Designing a minibinder against a Microbispora DUF6879 protein

A proline at the start of a helix is the landmark of this binding site, on a DUF6879 domain-containing protein from Microbispora. The surrounding surface mixes hydrophobic and charged side chains.

Target sequence: MIPSDVFDDVRAADGEFLGLDAYQAEFEEVYRDAAEVVWKLERAQHFHEPAVPSWRAADAGDWALAVELIEEMRAPLTAMYRERAPFRRLRVVELPLTAYLQWEAQIFVVRVAAGEEIRVLGAPAVAPLETRAPLPELVVFGPGLLYEVRYDEIGAAVGARRITDPEVVAPCLSALASLYGEGEDLLPFFDREVAPLPPPSGLSEKSPEIGP

Starting minibinder, 76 residues: RSEEEEEFIRLVERYEEMREEDPDAAEEELNSMDEDDLRELFEKLAAAMALGMDFGFYSPFFDIFMMIFEILRKRR

Co-folded model of the target and the binder:
């Protein structure tokens, strides 16, 4: 049984904010040295990633180019995962899939082939944990180190809060591992829910209406 | 960071500065490289970008990556 407030406690916890450059430098060092499974929780259905070439190609409507660019990442991702601790990603999805998730799922297929472990949960499965707020964006390196990744209004990463209190992090790690155990492997999910979809025409999705 | 990593970063930063000022000149210089050297640079760029992809990290060198990608496609 996952306590209903475990992720709310993460949002409320004290943590040092690291700007994007500081977060990246620390993340690279911590991940290189990690000896145990690294866990990632992704909840948002859209992020803004113009620094990724395949994102730009897909956003411009050139799906064939986007797929070519994604394939260029296979070899370097394989080399990276071979040298590092296991990486497990739990992706919470809403159906119907956003255009962003259609693009992201193409990358996930390559990440799984390269050695990442990815499972999918539908948003209804986490709804009991979201009565106060959606699940946070997290990377967890053990019972004493968690990063809550922060994004701006358009979904671009701006940094992360580093949280080290084991009374917050350890229950969160346990909850995330339990949710991962309930997830569906990426490839069956992809074959059923993603592969039949037509390519999106762009990735920058906004609400078509603002107001009542 | 190793001496090799620092040299790689300086090289890519030079091309990025050149691209911002004169993209045709940057492309011409990259296109004049020996194919094995160009492929090595491309693979190093891809490796650097793979770490940053989907972890929320910024990679400032995506335009050089794209320029080399297109050059290599045309040579096929």
């Amino acid at each position: 049984m996952i306590p209903s407030d475990v992720f709310d406690d993460v949002r409320a916890a004290d943590g040092e904010f690291l700007g994007l450059d500081a977060y990246q430098a620390e993340f690279e060092e911590v991940y290189r040295d990690a000896a145990e499974v690294v866990w990632k929780l992704e909840r948002a259905q859209h992020f803004h990633e113009p620094a990724v070439p395949s994102w730009r190609a897909a956003d411009a409507g050139d799906w064939a180019l986007a797929v070519e660019l994604i394939e260029e990442m296979r070899a370097p991702l394989t080399a990276m995962y071979r040298e590092r601790a296991p990486f497990r990603r739990l992706r919470v999805v809403e159906l119907p899939l956003t255009a962003y998730l259609q693009w992201e799922a193409q990358i996930f297929v390559v990440r799984v082939a390269a050695g990442e472990e990815i499972r999918v949960l539908g948003a209804p499965a986490v709804a009991p944990l979201e009565t106060r707020a959606p699940l946070p964006e997290l990377v967890v390196f053990g019972p004493g180190l968690l990063y809550e990744v922060r994004y701006d209004e358009i979904g671009a990463a701006v940094g992360a809060r580093r949280i080290t209190d084991p009374e917050v992090v350890a229950p969160c790690l346990s909850a995330l591992a339990s949710l991962y155990g309930e997830g569906e492997d990426l490839l069956p999910f992809f074959d059923r829910e993603v592969a039949p979809l037509p390519p999106p025409s762009g990735l920058s999705e906004k609400s078509p209406e603002i107001g009542p | 960071r190793s001496e090799e990593e620092e040299e790689f970063i300086r090289l890519v930063e030079r091309y990025e500065e050149m691209r911002e000022e004169d993209p045709d000149a940057a492309e011409e210089e990259l296109n004049s490289m020996d194919e094995d050297d160009l492929r090595e640079l491309f693979e190093k760029l891809a490796a650097a970008m793979a770490l940053g992809m989907d972890f929320g990290f910024y990679s400032p060198f995506f335009d050089i990556f794209m320029m080399i990608f297109e050059i290599l496609r045309k040579r096929r």

Every structure and binding outcome here is computed, not measured. Each design changes the template, meaning the best binder so far.

What does F65Y do in the binder's fourth helix, where phenylalanine rests against the target's Pro53 and Met73?

Result: The predicted effect is positive, and this design becomes the template. Tyr65 only grazes target Glu72 and Met73, while other contacts come and go. The contacts do not explain why the added hydroxyl helps.

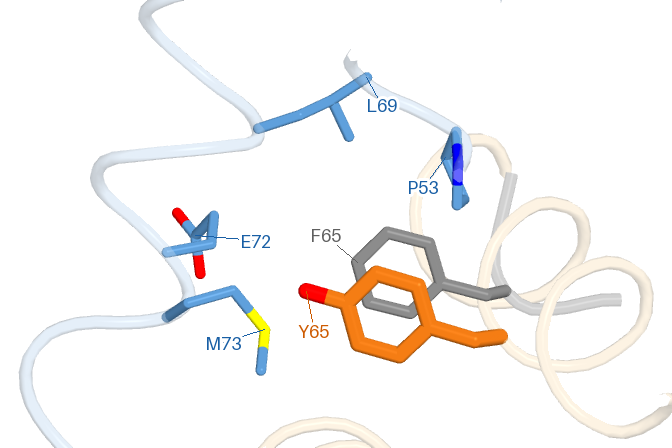
F65Y, with the old side chain gray, the new one orange, and target Pro53, Leu69, Glu72 and Met73 blue. These views use one predicted model apiece and draw its polar contacts as dashes; only those that persist from model to model count as bonds in the text.

What about F55M/F57M/F62A? In the binder's loop, Phe55 brushes target Lys40, Glu49 and Ala157, and Phe57 lies against Gln24. In helix 4, Phe62 covers target Ala51, Val52 and Pro53.

Result: The predicted effect is neutral, so the template stays. Met55 meets target Tyr23, Gln24 and Phe27, Met57 makes little contact, and Ala62 keeps Ala51 and Pro53. Gains and losses may cancel.

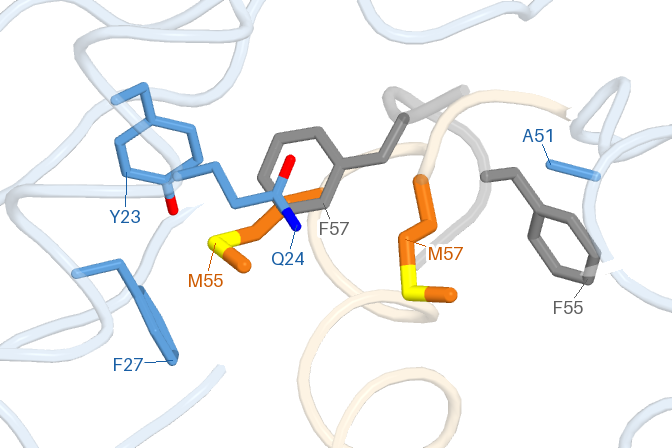
F55M/F57M near target Tyr23, Gln24, Phe27 and Ala51, with the old binder laid onto the new pose.

How does E5Q/L51S/F57M fare? The binder's Glu5, in helix 1, forms a salt bridge with target Arg32. Its Leu51, in helix 3, contacts Glu28, Tyr31 and Met80, and its Phe57 touches Gln24.

Result: Strongly negative in prediction, the design is dropped. No reliable pose emerges. Giving up packing and a salt bridge without compensation may be the cause, but no single change can be blamed.

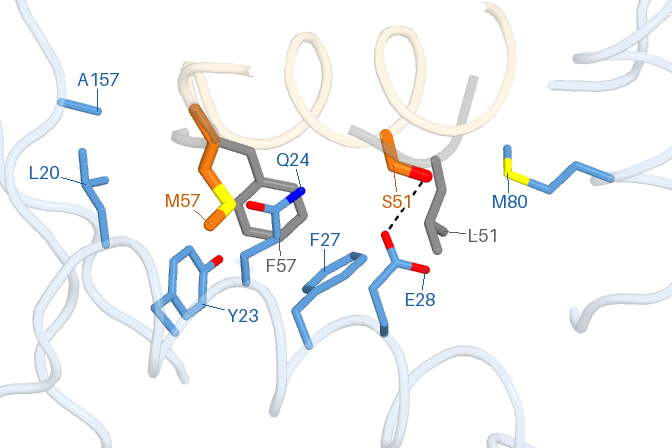
L51S/F57M near target Tyr23, Gln24, Phe27, Glu28 and Met80.

What follows from F42Y/A50V/F62Y? In binder helix 3, Phe42 skims target Glu72 and Ala50 sits on Pro76 and Leu77. Binder Phe62 covers target Ala51 through Pro53.

Result: A positive predicted effect carries all three changes into the template. Tyr42 hydrogen-bonds to target Glu72, Val50 adds Met73 to alanine's contacts, and Tyr62 lies against Pro53 and Arg56. A hydroxyl facing a carboxylate and a fuller hydrophobic fit could both contribute.

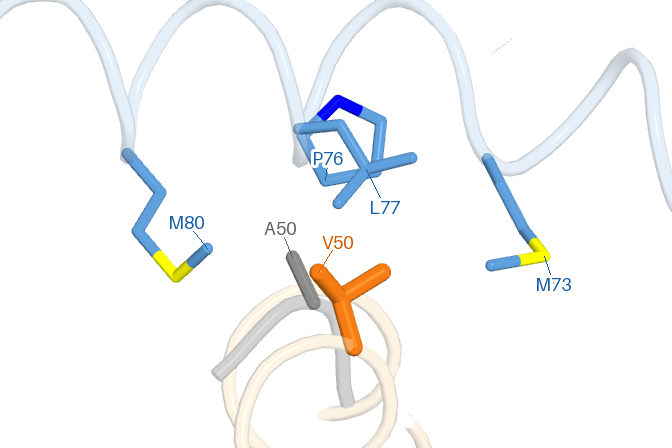
A50V beside target Met73, Pro76, Leu77 and Met80.

Where does S59T/Y65F/F69M lead? Along binder helix 4, Ser59 grazes target Ala51, Tyr65 now touches Pro53, and Phe69 spans Leu65, Leu69 and Glu72.

Result: The predicted effect is large and negative, and the template holds. Thr59 finds no steady partner, Phe65 makes only faint contact, and Met69 keeps just target Leu69. Thinner packing is a plausible reason, along with reversing the helpful F65Y.

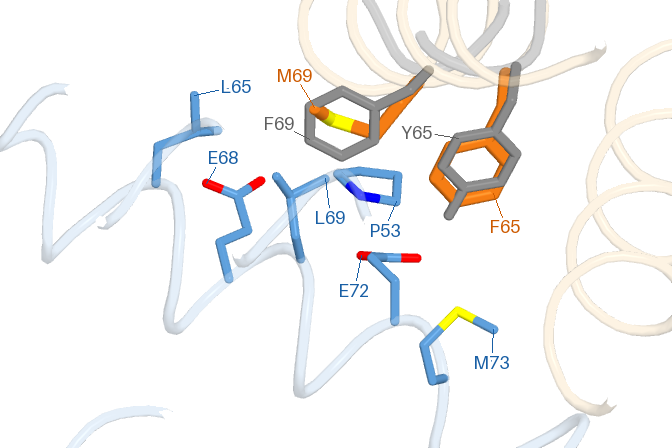
Y65F/F69M with target Pro53, Leu65, Leu69, Glu72 and Met73.

What happens with Y42F/F69Q/R73D? Binder Tyr42 hydrogen-bonds to target Glu72, Phe69 covers Leu65, Leu69 and Glu72, and Arg73 in helix 4 forms a salt bridge with target Glu68.

Result: The design is set aside, its predicted effect sharply negative. The binder adopts a different pose, with Phe42 skimming target Arg84, Gln69 skimming Ala79 and Glu83, and Asp73 unpartnered. Losing the hydroxyl and ring while presenting an acid to an acidic helix probably disfavors the original placement.

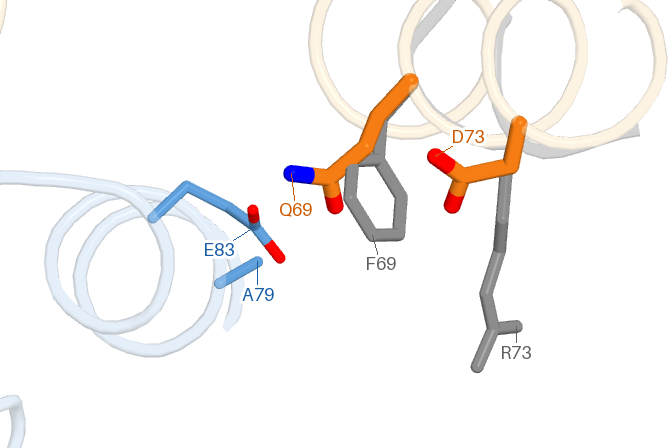
F69Q/R73D near target Ala79 and Glu83, with the old binder laid onto the new pose.

What does A48F/Y58S/R75K bring? Tyr58 in the binder's loop leans on target Ala51, while Ala48 in helix 3 and Arg75 in helix 4 have no lasting target contact.

Result: The predicted effect is neutral, leaving the template unchanged. Ser58 brushes target Leu20 and Gln24, and the other two positions stay out of contact. The tyrosine at 58 appears dispensable.

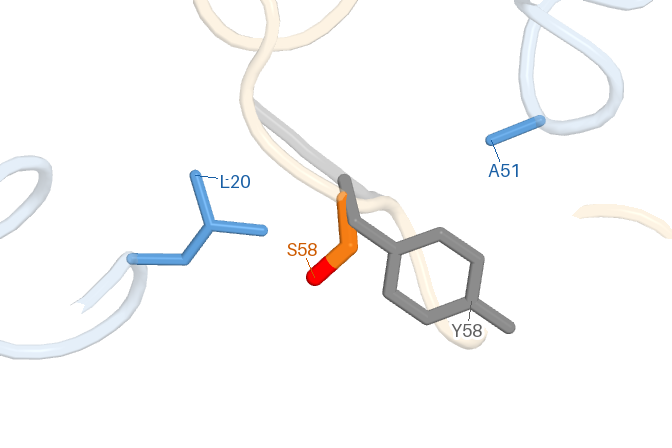
Y58S with target Leu20 and Ala51.

How about M49Y/L51S/G52R, at the end of binder helix 3? Met49 touches target Pro53, Leu51 contacts Glu28, Tyr31 and Met80, and Gly52 has no steady partner.

Result: The predicted effect is strongly positive, making this the template. Tyr49 spans target Pro53 and Met73, while Ser51 makes little contact. Arg52 hydrogen-bonds to target Gln24 and forms a salt bridge with Glu28. Next door, binder Met53 leaves target Met73 and gains Phe27, Tyr31 and Met80. The new charge pair and rearranged packing may together outweigh the lost leucine.

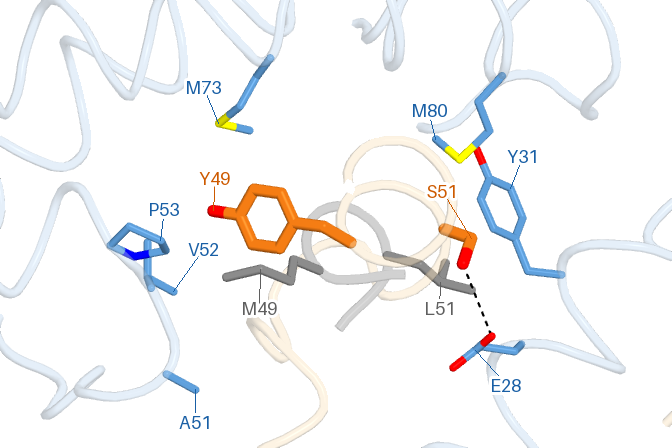
M49Y/L51S among target Glu28, Tyr31, Pro53, Met73 and Met80.

What comes of E5Q/F55L/F57M? Binder Glu5 now lacks a target partner, and Phe55 rests on target Leu20, Tyr23, Gln24 and Phe27. Binder Phe57 touches Pro53 and shares a backbone hydrogen bond with Ala51.

Result: With a neutral predicted effect, the template stands. Leu55 retains target Tyr23 and Gln24, and Met57 keeps the backbone bond, which needs no particular side chain. That may be why these hydrophobic replacements are tolerated.

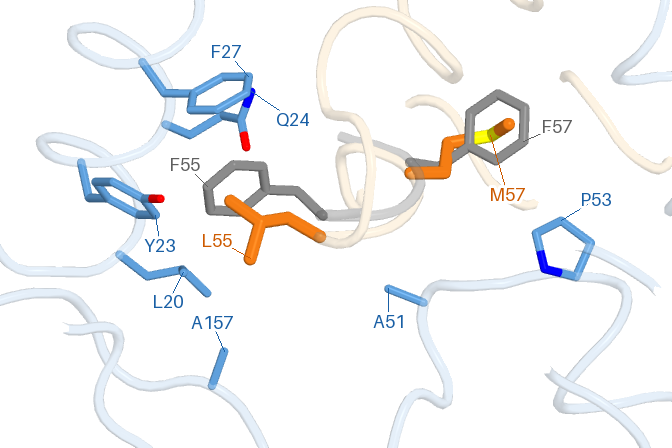
F55L/F57M near target Leu20, Tyr23, Gln24, Phe27, Ala51 and Pro53.

What is the effect of S51V/R52E/R73D? Binder Ser51 grazes target Glu28 and Met80, Arg52 engages Gln24 and Glu28, and Arg73 pairs with Glu68.

Result: The prediction is heavily negative, and the changes are discarded. There is no dependable pose. Both charge reversals would put acids opposite target glutamates, so repulsion is a likely explanation.

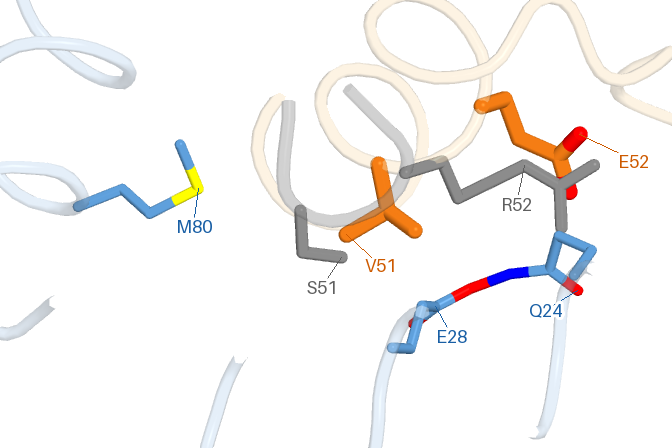
S51V/R52E near target Gln24, Glu28 and Met80, with the variant laid onto the earlier design's pose.

And Y49W/F57L/F69M? Binder Tyr49 lies on target Pro53 and Met73, Phe57 meets Ala51 and Pro53, and Phe69 covers Leu65, Glu68, Leu69 and Glu72.

Result: A large negative predicted effect leaves the template in place. The binder cannot be positioned with confidence. Tryptophan may be too bulky at 49, and F69M has appeared in a poor design before, but neither is tested alone.

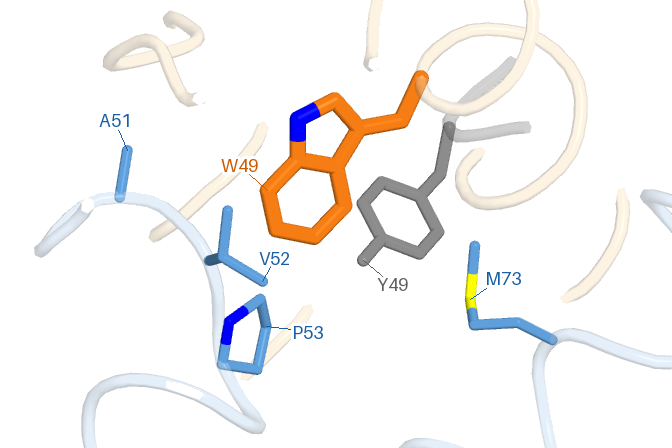
Y49W beside target Ala51, Val52, Pro53 and Met73.

How does Y49I/R52V/F57Y compare? Binder Tyr49 and Phe57 both touch target Pro53, reaching Met73 and Ala51 respectively, while Arg52 bonds to target Gln24 and Glu28.

Result: Its predicted effect is strongly negative, and it is not kept. Ile49 retains only target Met73, and Val52 and Tyr57 make glancing contacts. Binder Phe55 also loses Leu20, Tyr23 and Gln24. Valine cannot replace arginine's polar bonds, which may help loosen the adjoining loop.

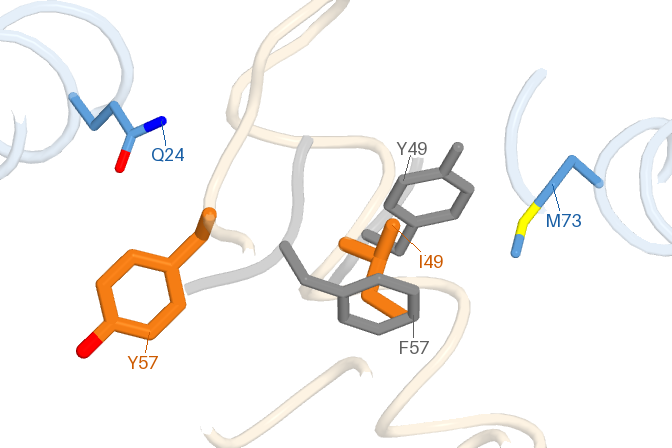
Y49I/F57Y near target Gln24 and Met73, with the old binder laid onto the new pose.

What does M53R/Y62W/Y65H do? Met53 in the binder's loop nestles among target Phe27, Tyr31, Met80, Tyr81 and Phe87, with a backbone hydrogen bond to Arg111. Binder Tyr62 touches Ala51 and Pro53 and hydrogen-bonds to Arg56, while Tyr65 skims target Glu72.

Result: The template is retained, as the predicted effect is steeply negative. The pose shifts, with Arg53 against target Gln24, Trp62 on Val52 and Pro53, and His65 grazing Met73. A charged side chain probably suits the hydrophobic pocket poorly, though the other changes may share the blame.

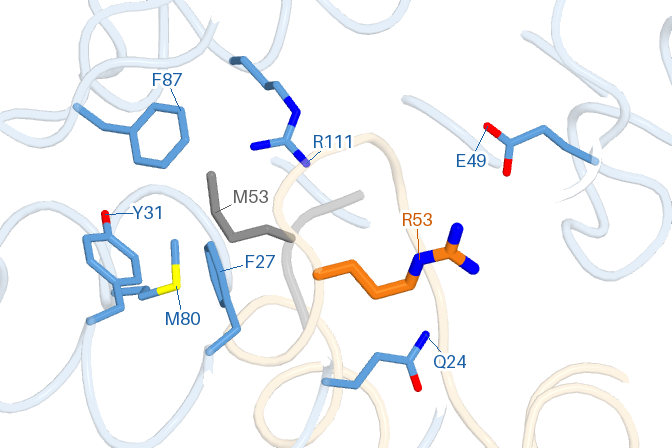
M53R with target Gln24, Phe27, Tyr31, Met80, Phe87 and Arg111.

What about V50M/F57Y/F69Y? Binder Val50 fits against target Pro76, Leu77 and Met80, Phe57 meets Ala51 and Pro53, and Phe69 spans Leu65, Glu68, Leu69 and Glu72.

Result: The predicted effect is markedly negative, and nothing carries forward. No trustworthy pose is found. Each change enlarges a side chain already touching the target, so crowding is possible.

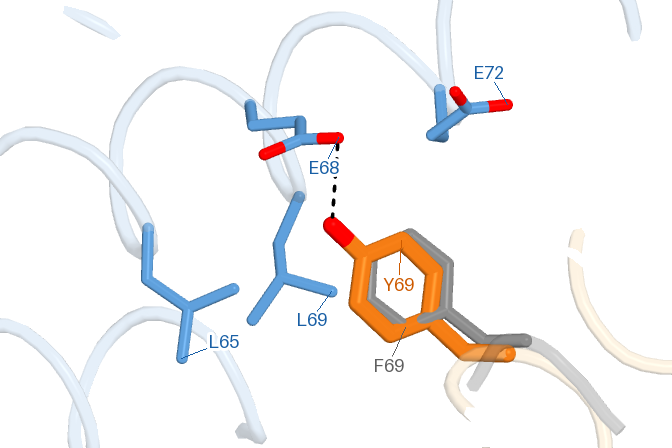
F69Y beside target Leu65, Glu68, Leu69 and Glu72.

What does E5Q do alone, replacing a glutamate in binder helix 1 that has no steady target contact?

Result: The predicted effect is neutral, and the template stays. Gln5 finds no target partner either, suggesting this charge matters little in the current pose.

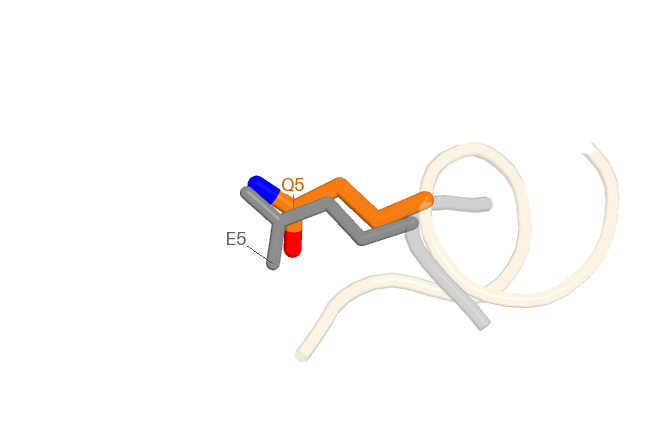
E5Q, with no target residue near enough to draw.

The best design overall is F42Y/M49Y/A50V/L51S/G52R/F62Y/F65Y. Its predicted effect relative to the start is strongly positive, and its interface is modelled with confidence.

Final sequence: RSEEEEEFIRLVERYEEMREEDPDAAEEELNSMDEDDLRELYEKLAAAYVSRMDFGFYSPFYDIYMMIFEILRKRR

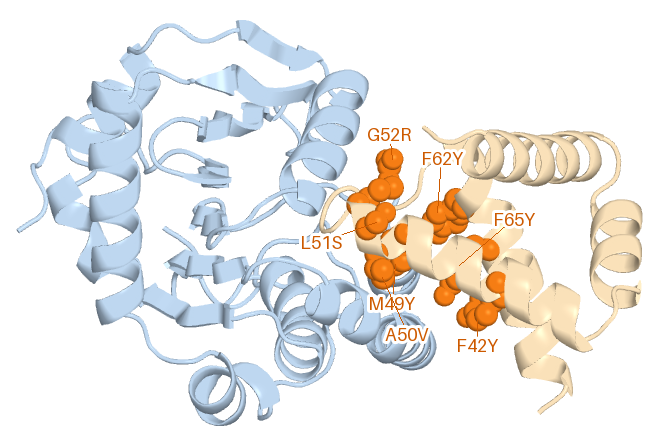
The final complex, with the target pale blue, the binder pale orange, and side chains that differ from the start as orange spheres.

The predictions favor a hydrophobic center, with binder Met53 in the pocket around target Phe27 and Phe87, Val50 against Pro76 and Leu77, and Tyr49, Tyr62 and Met66 around target Pro53. Binder Phe69 extends the packing to target Leu65 and Leu69. Loop positions 55 and 57 tolerate some other hydrophobic side chains, and tyrosine is preferred to phenylalanine at 65 for reasons the contacts leave unclear.

Around this center, they favor complementary polar groups: binder Arg52 facing target Gln24 and Glu28, Arg73 facing Glu68, and Tyr42 facing Glu72. Binder Asp54, never varied, pairs with target Lys40, Arg89 and Arg111. Judging from combined changes, the predictions argue against acids at binder positions 52 and 73, arginine at 53, replacing Phe69, and further bulk at 49 or 50.